The target is the transcription antitermination protein NusB from a Gammaproteobacteria bacterium.

Target sequence: MAKFSAARNKSRRFLVQALYQAQMAEVEFSELISLFQEDHNMKRADLTFFREVIEGINDNYSSLVNSIEEIGHRPFSESDPIERGILLIGSFELNYKGDIPYKVTINECVELAKYFGASGSFKYINSVLDSLSKTLRPGEYAAR

Starting binder: DERRAAKIEIQKRYFKVIDLFHEAEKDPAGRRAAEEAYQRFLDFLKEKASREIQEFFVQALLDHFGGPAREAIARKGREALQ

Every structure and binding effect described here is computed, not measured.

Problem: The starting binder is the first incumbent, the design to beat. Its Gln11, in helix 1, rests against target Tyr20 and Gln21. Would Q11S make predicted binding worse or better?

Solution: Better. Serine reaches the same residues, so the contacts do not explain the gain. This candidate becomes the incumbent.

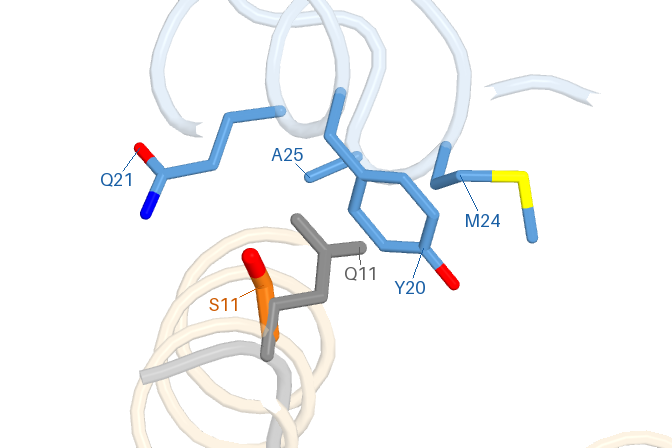
Q11S near target Tyr20 and Gln21, with the old side chain gray, the new one orange and the target's residues blue. Here and below, any dashes link polar atoms that lie close in one sampled model; the description keeps to bonds found in a majority of the models.

Problem: Binder Asp19, in helix 1, hydrogen-bonds to target Tyr115. Label D19G as a predicted gain, loss or neutral change.

Solution: Loss. Glycine only grazes Tyr115, and binder Ile18 loses its hold on that ring. The missing hydrogen bond and glycine's tendency to loosen helices probably both contribute. The incumbent stays.

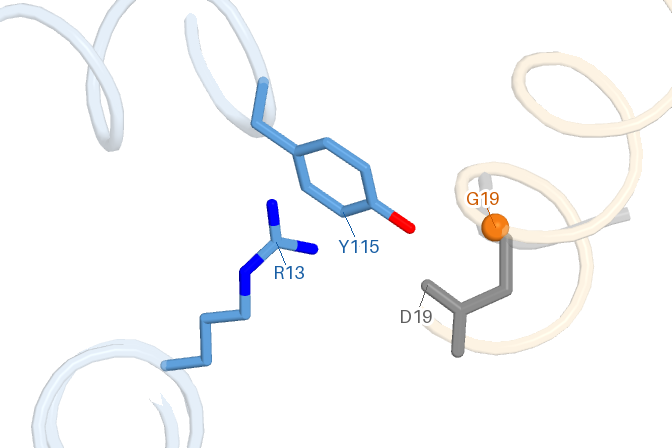
D19G with target Arg13 and Tyr115.

Problem: Binder Lys7, in helix 1, lies against target Ala25. Should K7L be considered a predicted gain of binding?

Solution: No, it is neutral and is not kept. Leucine covers Ala25 too, suggesting that this contact needs no charge. Binder Phe56 and Phe57 pick up target Pro81 and Met24, respectively, without evident benefit.

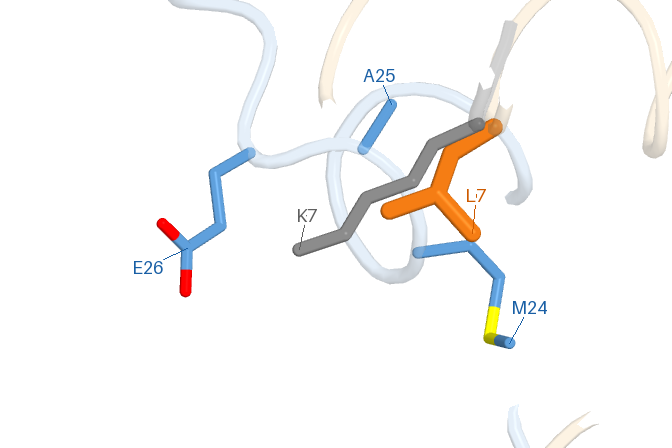
K7L with target Met24, Ala25 and Glu26.

Problem: Binder Phe15, in helix 1, nestles among target Gln17, Tyr20, Ile82 and Phe116, while Asp1 (loop) and Glu71 (helix 4) make no lasting contact. Would D1S, F15H and E71D together worsen or improve predicted binding?

Solution: Worsen it greatly, leaving no reliable model of the complex. A polar histidine in that largely hydrophobic pocket is the likeliest cause, though it is not tested alone. The incumbent stays.

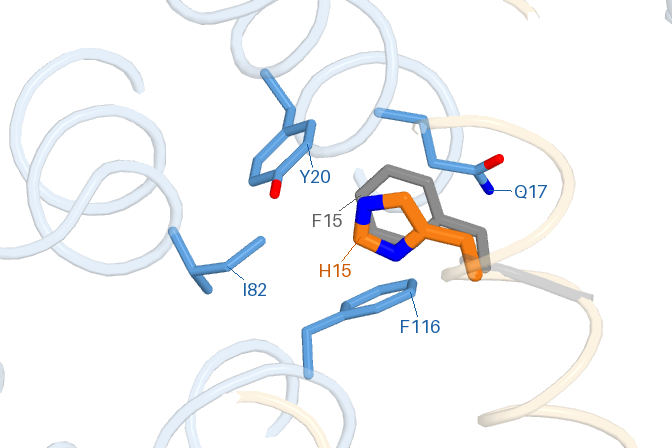
F15H overlaid on the incumbent's pose, with target Gln17, Tyr20, Ile82 and Phe116.

Problem: Binder Asp63, in helix 3, shares a backbone-to-backbone hydrogen bond with target Ser119. Is D63S a predicted gain, loss or neutral change?

Solution: Neutral, so it is set aside. Serine keeps the bond and also touches target Ala118. A main-chain link can plausibly survive a change of side chain.

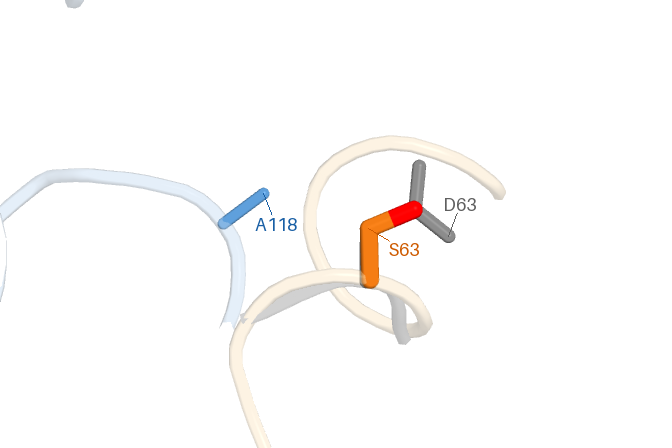
D63S beside target Ala118.

Problem: In binder helix 1, Tyr14 contacts target Tyr20, and His22 leans on target Tyr115 and hydrogen-bonds to its backbone. Ile53, in helix 3, has no steady partner. Do Y14F, H22N and I53Y together count as a predicted gain?

Solution: Yes, and all three enter the incumbent. Phe14 and Asn22 preserve the old contacts, while Tyr53 lies against target Met24 and hydrogen-bonds to its backbone. Binder Phe15, Phe56 and Asp63 gain target Val16, Pro81 and Ala118, respectively, though binder Ile18 leaves Tyr115. Tyrosine's longer reach is an appealing explanation, but no mutation can be credited separately.

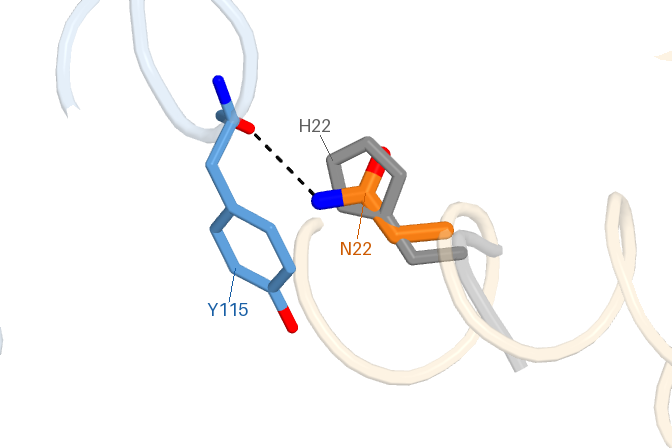
H22N beside target Tyr115.

Problem: Binder Ser11 meets target Tyr20 and Gln21. In binder helix 3, Phe57 touches Tyr20, and His64 lies along target Tyr115, Phe116 and Gly117, hydrogen-bonding to the backbone of Tyr115 and Gly117. Would S11I, F57Y and H64W be predicted to bind worse or better?

Solution: Worse, so the incumbent stays. Ile11 adds target Met24 and Ala25, and Tyr57 still meets Tyr20. Trp64 touches target Ile82, Phe116 and Gly117 but forfeits the hydrogen bonds, and binder Asp63 loses its link to target Ser119. Those lost bonds may outweigh the added packing.

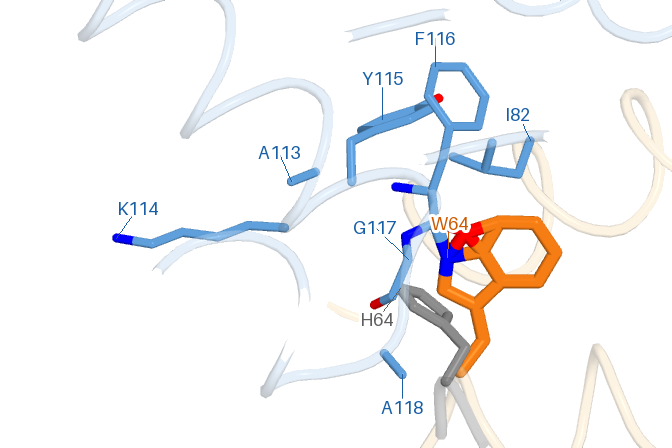
H64W with target Ile82 and the stretch from Ala113 to Ala118.

Problem: Binder Phe15 now contacts target Val16, Gln17, Tyr20, Ile82 and Phe116. Label F15L as gain, loss or neutral for predicted binding.

Solution: A large loss, and it is discarded. Leucine retains Gln17, Tyr20 and Phe116 but misses Val16 and Ile82. Being hydrophobic is apparently not enough: the pocket seems to need the ring's size and shape.

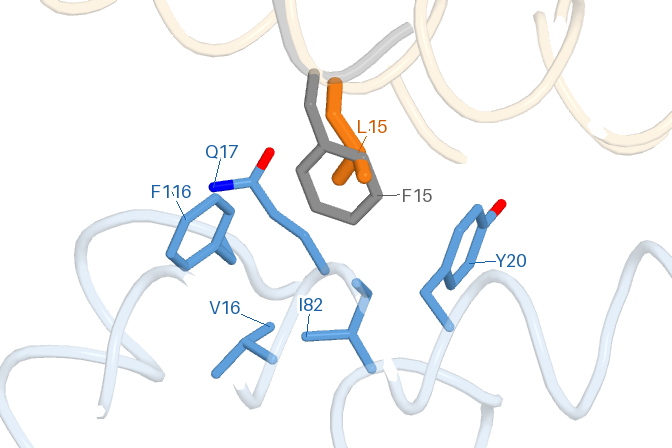
F15L among target Val16, Gln17, Tyr20, Ile82 and Phe116.

Problem: Binder Arg31, in helix 2, has no lasting contact with the target. Should R31M be considered a predicted gain?

Solution: No, it is neutral and is not kept. Methionine also stays clear of the target, which probably explains the indifference.

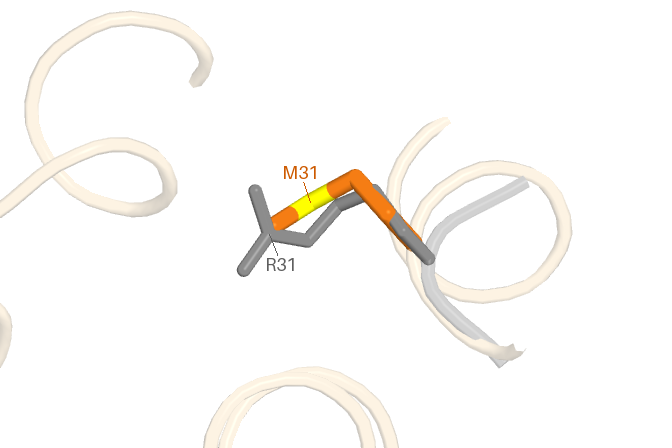
R31M, with no target residue near enough to draw.

Problem: Binder Phe15 fills its pocket, Phe56 in helix 3 touches target Met24 and Pro81, and His64 bonds to the backbone of target Tyr115 and Gly117. Would F15N, F56M and H64V weaken or strengthen predicted binding?

Solution: Weaken it sharply, with no dependable placement of the binder. Two benzene rings and a hydrogen-bonding side chain vanish together, so the blame cannot be divided. The incumbent stays.

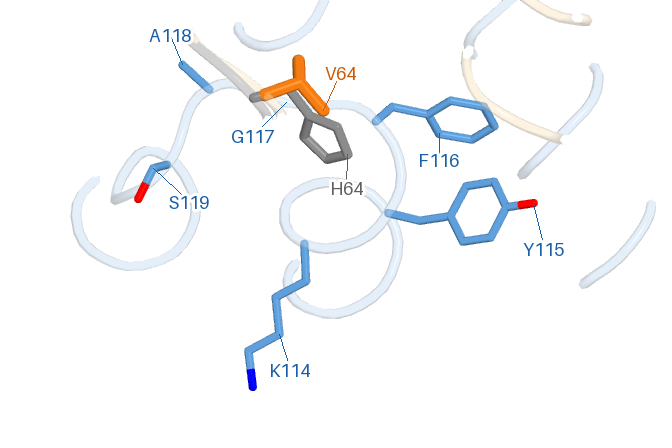
H64V overlaid on the incumbent's pose, with target Lys114 through Ser119.

Problem: Binder Arg40, in helix 2, has no steady partner on the target. Classify R40K as a predicted gain, loss or neutral change.

Solution: Neutral, and it is set aside. Lysine keeps the positive charge and likewise makes no lasting contact.

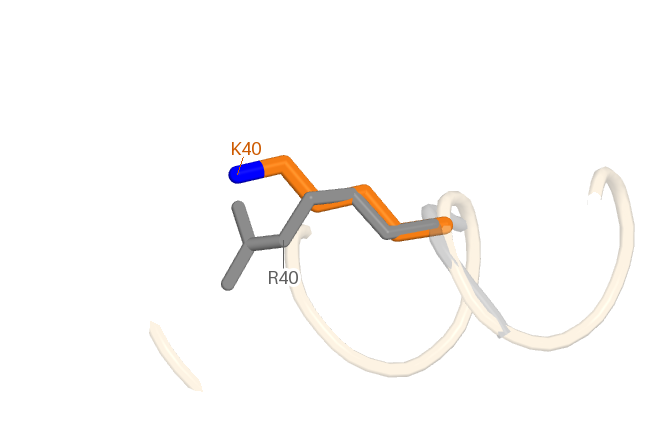
R40K, with no target residue in drawing range.

Problem: Binder Ser11 touches target Tyr20 and Gln21, Phe14 touches Tyr20, and Tyr53 holds target Met24. Do S11H, F14Y and Y53I amount to a predicted gain?

Solution: No, they are neutral, and the incumbent stays. His11 hydrogen-bonds to Gln21 and extends to Met24 and target Ala25, while Tyr14 only brushes Tyr20 and Ile53 lets go of Met24. Gains and losses may cancel, so a small residue at binder position 11 need not be the only option.

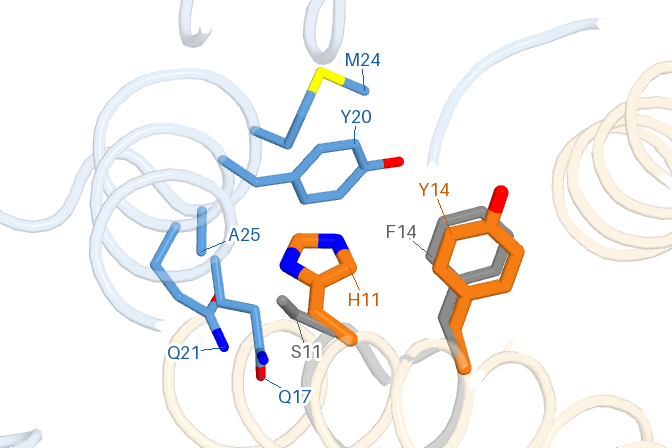
S11H and F14Y with target Gln17, Tyr20, Gln21, Met24 and Ala25.

Problem: Binder Arg4, in helix 1, forms a salt bridge with target Glu31. Binder Asp19 bonds to target Tyr115, and Asp63 meets target Ala118 and Ser119. Would R4N, D19S and D63E make predicted binding worse or better?

Solution: Much worse, and they are dropped. Asn4 loses the salt bridge and merely skims target Ala25. Ser19 and Glu63 keep their hydrogen bonds but shed the packing against Tyr115 and Ala118. The lost charge pair is a reasonable suspect, though not isolated.

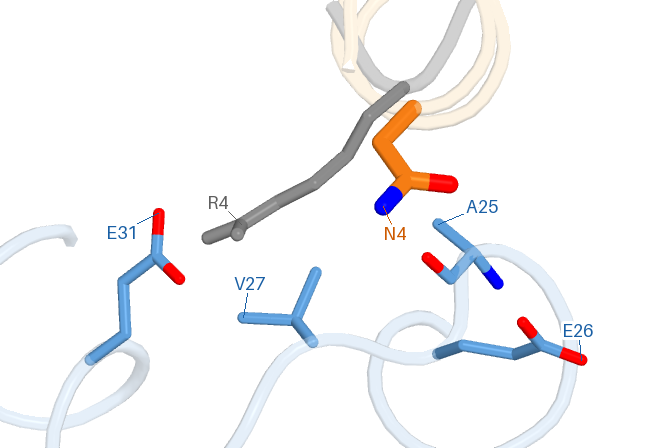
R4N with target Ala25, Glu26, Val27 and Glu31.

Problem: Binder Phe15 sits between target Val16, Gln17, Tyr20, Ile82 and Phe116. Label F15R as a predicted gain, loss or neutral change.

Solution: A large loss, so the incumbent stays. The binder docks differently, with Arg15 hydrogen-bonded to target Gln21. Burying a charge in the original pocket is presumably too costly.

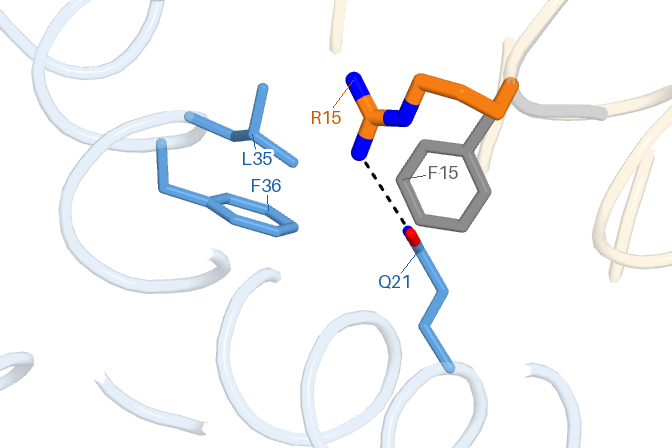
F15R with target Gln21, Leu35 and Phe36, the earlier binder overlaid on the candidate's pose.

Problem: Binder Arg4 pairs with target Glu31, Phe14 touches target Tyr20, and Asp19 bonds to target Tyr115. Should R4H, F14M and D19N be considered a predicted gain?

Solution: No, they lose heavily and are discarded. His4 touches target Val27 and hydrogen-bonds to Glu31, but the salt bridge is gone. Met14 keeps Tyr20, while Asn19 trades Tyr115 for contact with target Phe116. Weakening polar anchors at both ends of helix 1 may account for the result.

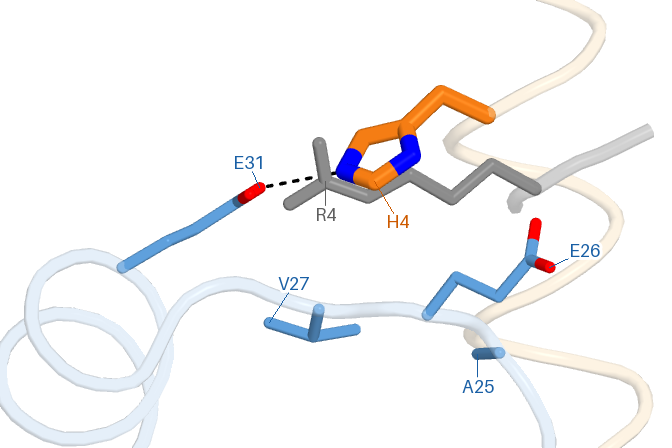
R4H with target Ala25, Glu26, Val27 and Glu31.

Problem: Binder Arg4 pairs with target Glu31, Ser11 meets target Tyr20 and Gln21, and Phe14 also meets Tyr20. Would R4K, S11I and F14P worsen or improve predicted binding?

Solution: Worsen it severely, and no trustworthy complex emerges. Proline lacks the backbone NH that a helix relies on, so it may disrupt helix 1, although the other mutations could contribute. The incumbent stays.

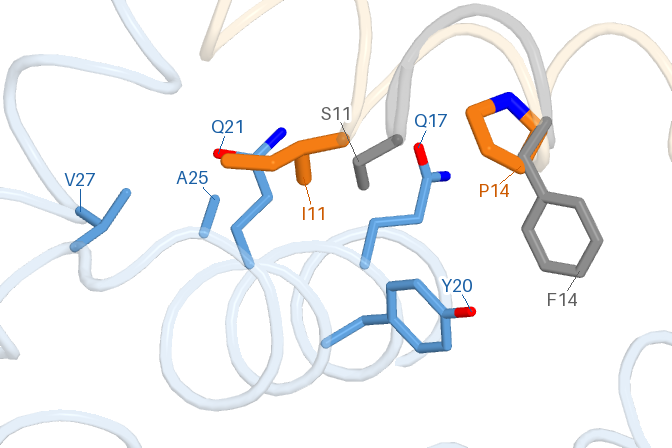
S11I and F14P overlaid on the incumbent's pose, with target Gln17, Tyr20, Gln21, Ala25 and Val27.

Problem: Binder Arg4 bridges to target Glu31, Ser11 touches target Tyr20 and Gln21, and Phe15 occupies its pocket. Is the R4L, S11N and F15D candidate a predicted gain, loss or neutral change?

Solution: A large loss, with the binder's position left uncertain, so it is dropped. Leucine cannot form a salt bridge, and aspartate would bring a charge into hydrophobic surroundings. Either could be damaging.

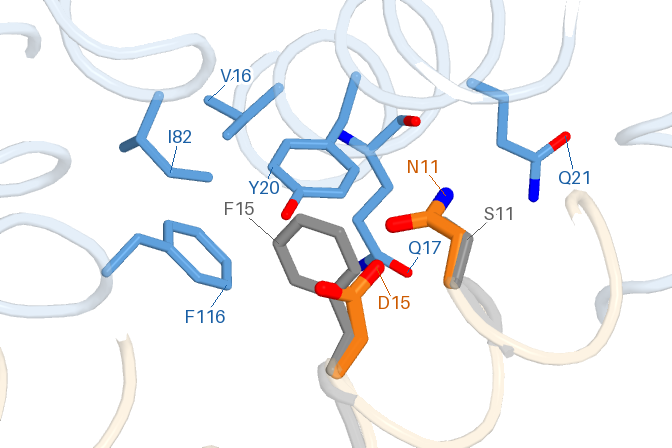
F15D and S11N overlaid on the incumbent's pose, with target Val16, Gln17, Tyr20, Gln21, Ile82 and Phe116.

Problem: Binder Glu23, in helix 1, just brushes target Tyr115. Does E23D count as a predicted gain?

Solution: No, it is neutral and is not kept. The shorter aspartate makes no steady contact, suggesting the original touch contributes little.

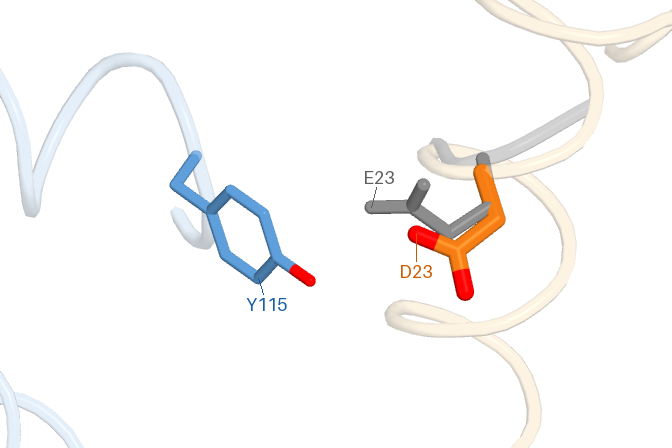
E23D near target Tyr115.

Problem: Binder Arg4 forms its salt bridge with target Glu31. Would R4K alone make predicted binding worse or better?

Solution: Neither, so the incumbent stays. Lysine keeps the bridge and adds contact with target Val27. Either positive side chain seems to serve, which points to the other mutations in the candidate that combined R4K, S11I and F14P.

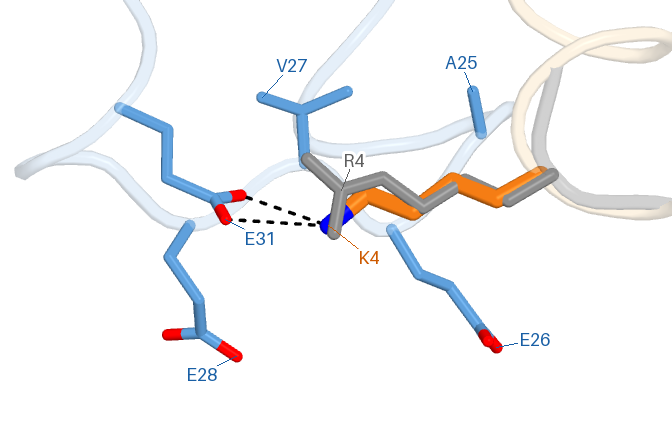
R4K with target Ala25 through Glu28, and Glu31.

The best design carries Q11S, Y14F, H22N and I53Y. It is predicted to bind far better than the starting binder, and its interface is modelled with confidence.

Final binder: DERRAAKIEISKRFFKVIDLFNEAEKDPAGRRAAEEAYQRFLDFLKEKASREYQEFFVQALLDHFGGPAREAIARKGREALQ

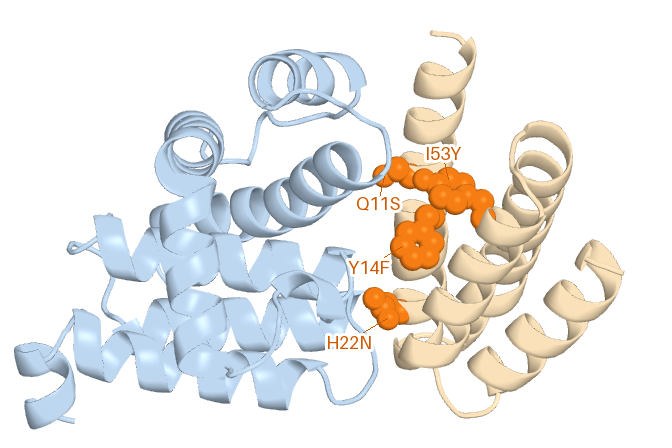
The final complex, with the target pale blue, the binder pale orange and the side chains that differ from the start as orange spheres.

The predictions favor, above all, phenylalanine at binder position 15, filling the pocket of target Val16, Gln17, Tyr20, Ile82 and Phe116. Every candidate replacing it fares far worse. Along the same helix, they favor arginine or lysine at 4 facing target Glu31, serine over glutamine at 11, and aspartate at 19 bonded to target Tyr115. The final model also pairs binder Lys12 with target Asp39, a contact no mutation tests.

With support only from combined mutations, they favor binder Asn22 and His64 hydrogen-bonding to the target backbone around Tyr115, and aromatic residues at binder 14, 53, 56 and 57 covering target Tyr20, Met24 and Pro81. Binder positions 7, 23, 31, 40 and 63 tolerate the single mutations tried. The predictions argue against smaller, polar or charged residues at 15, glycine or proline in the binding face of helix 1, and giving up hydrogen bonds for extra bulk.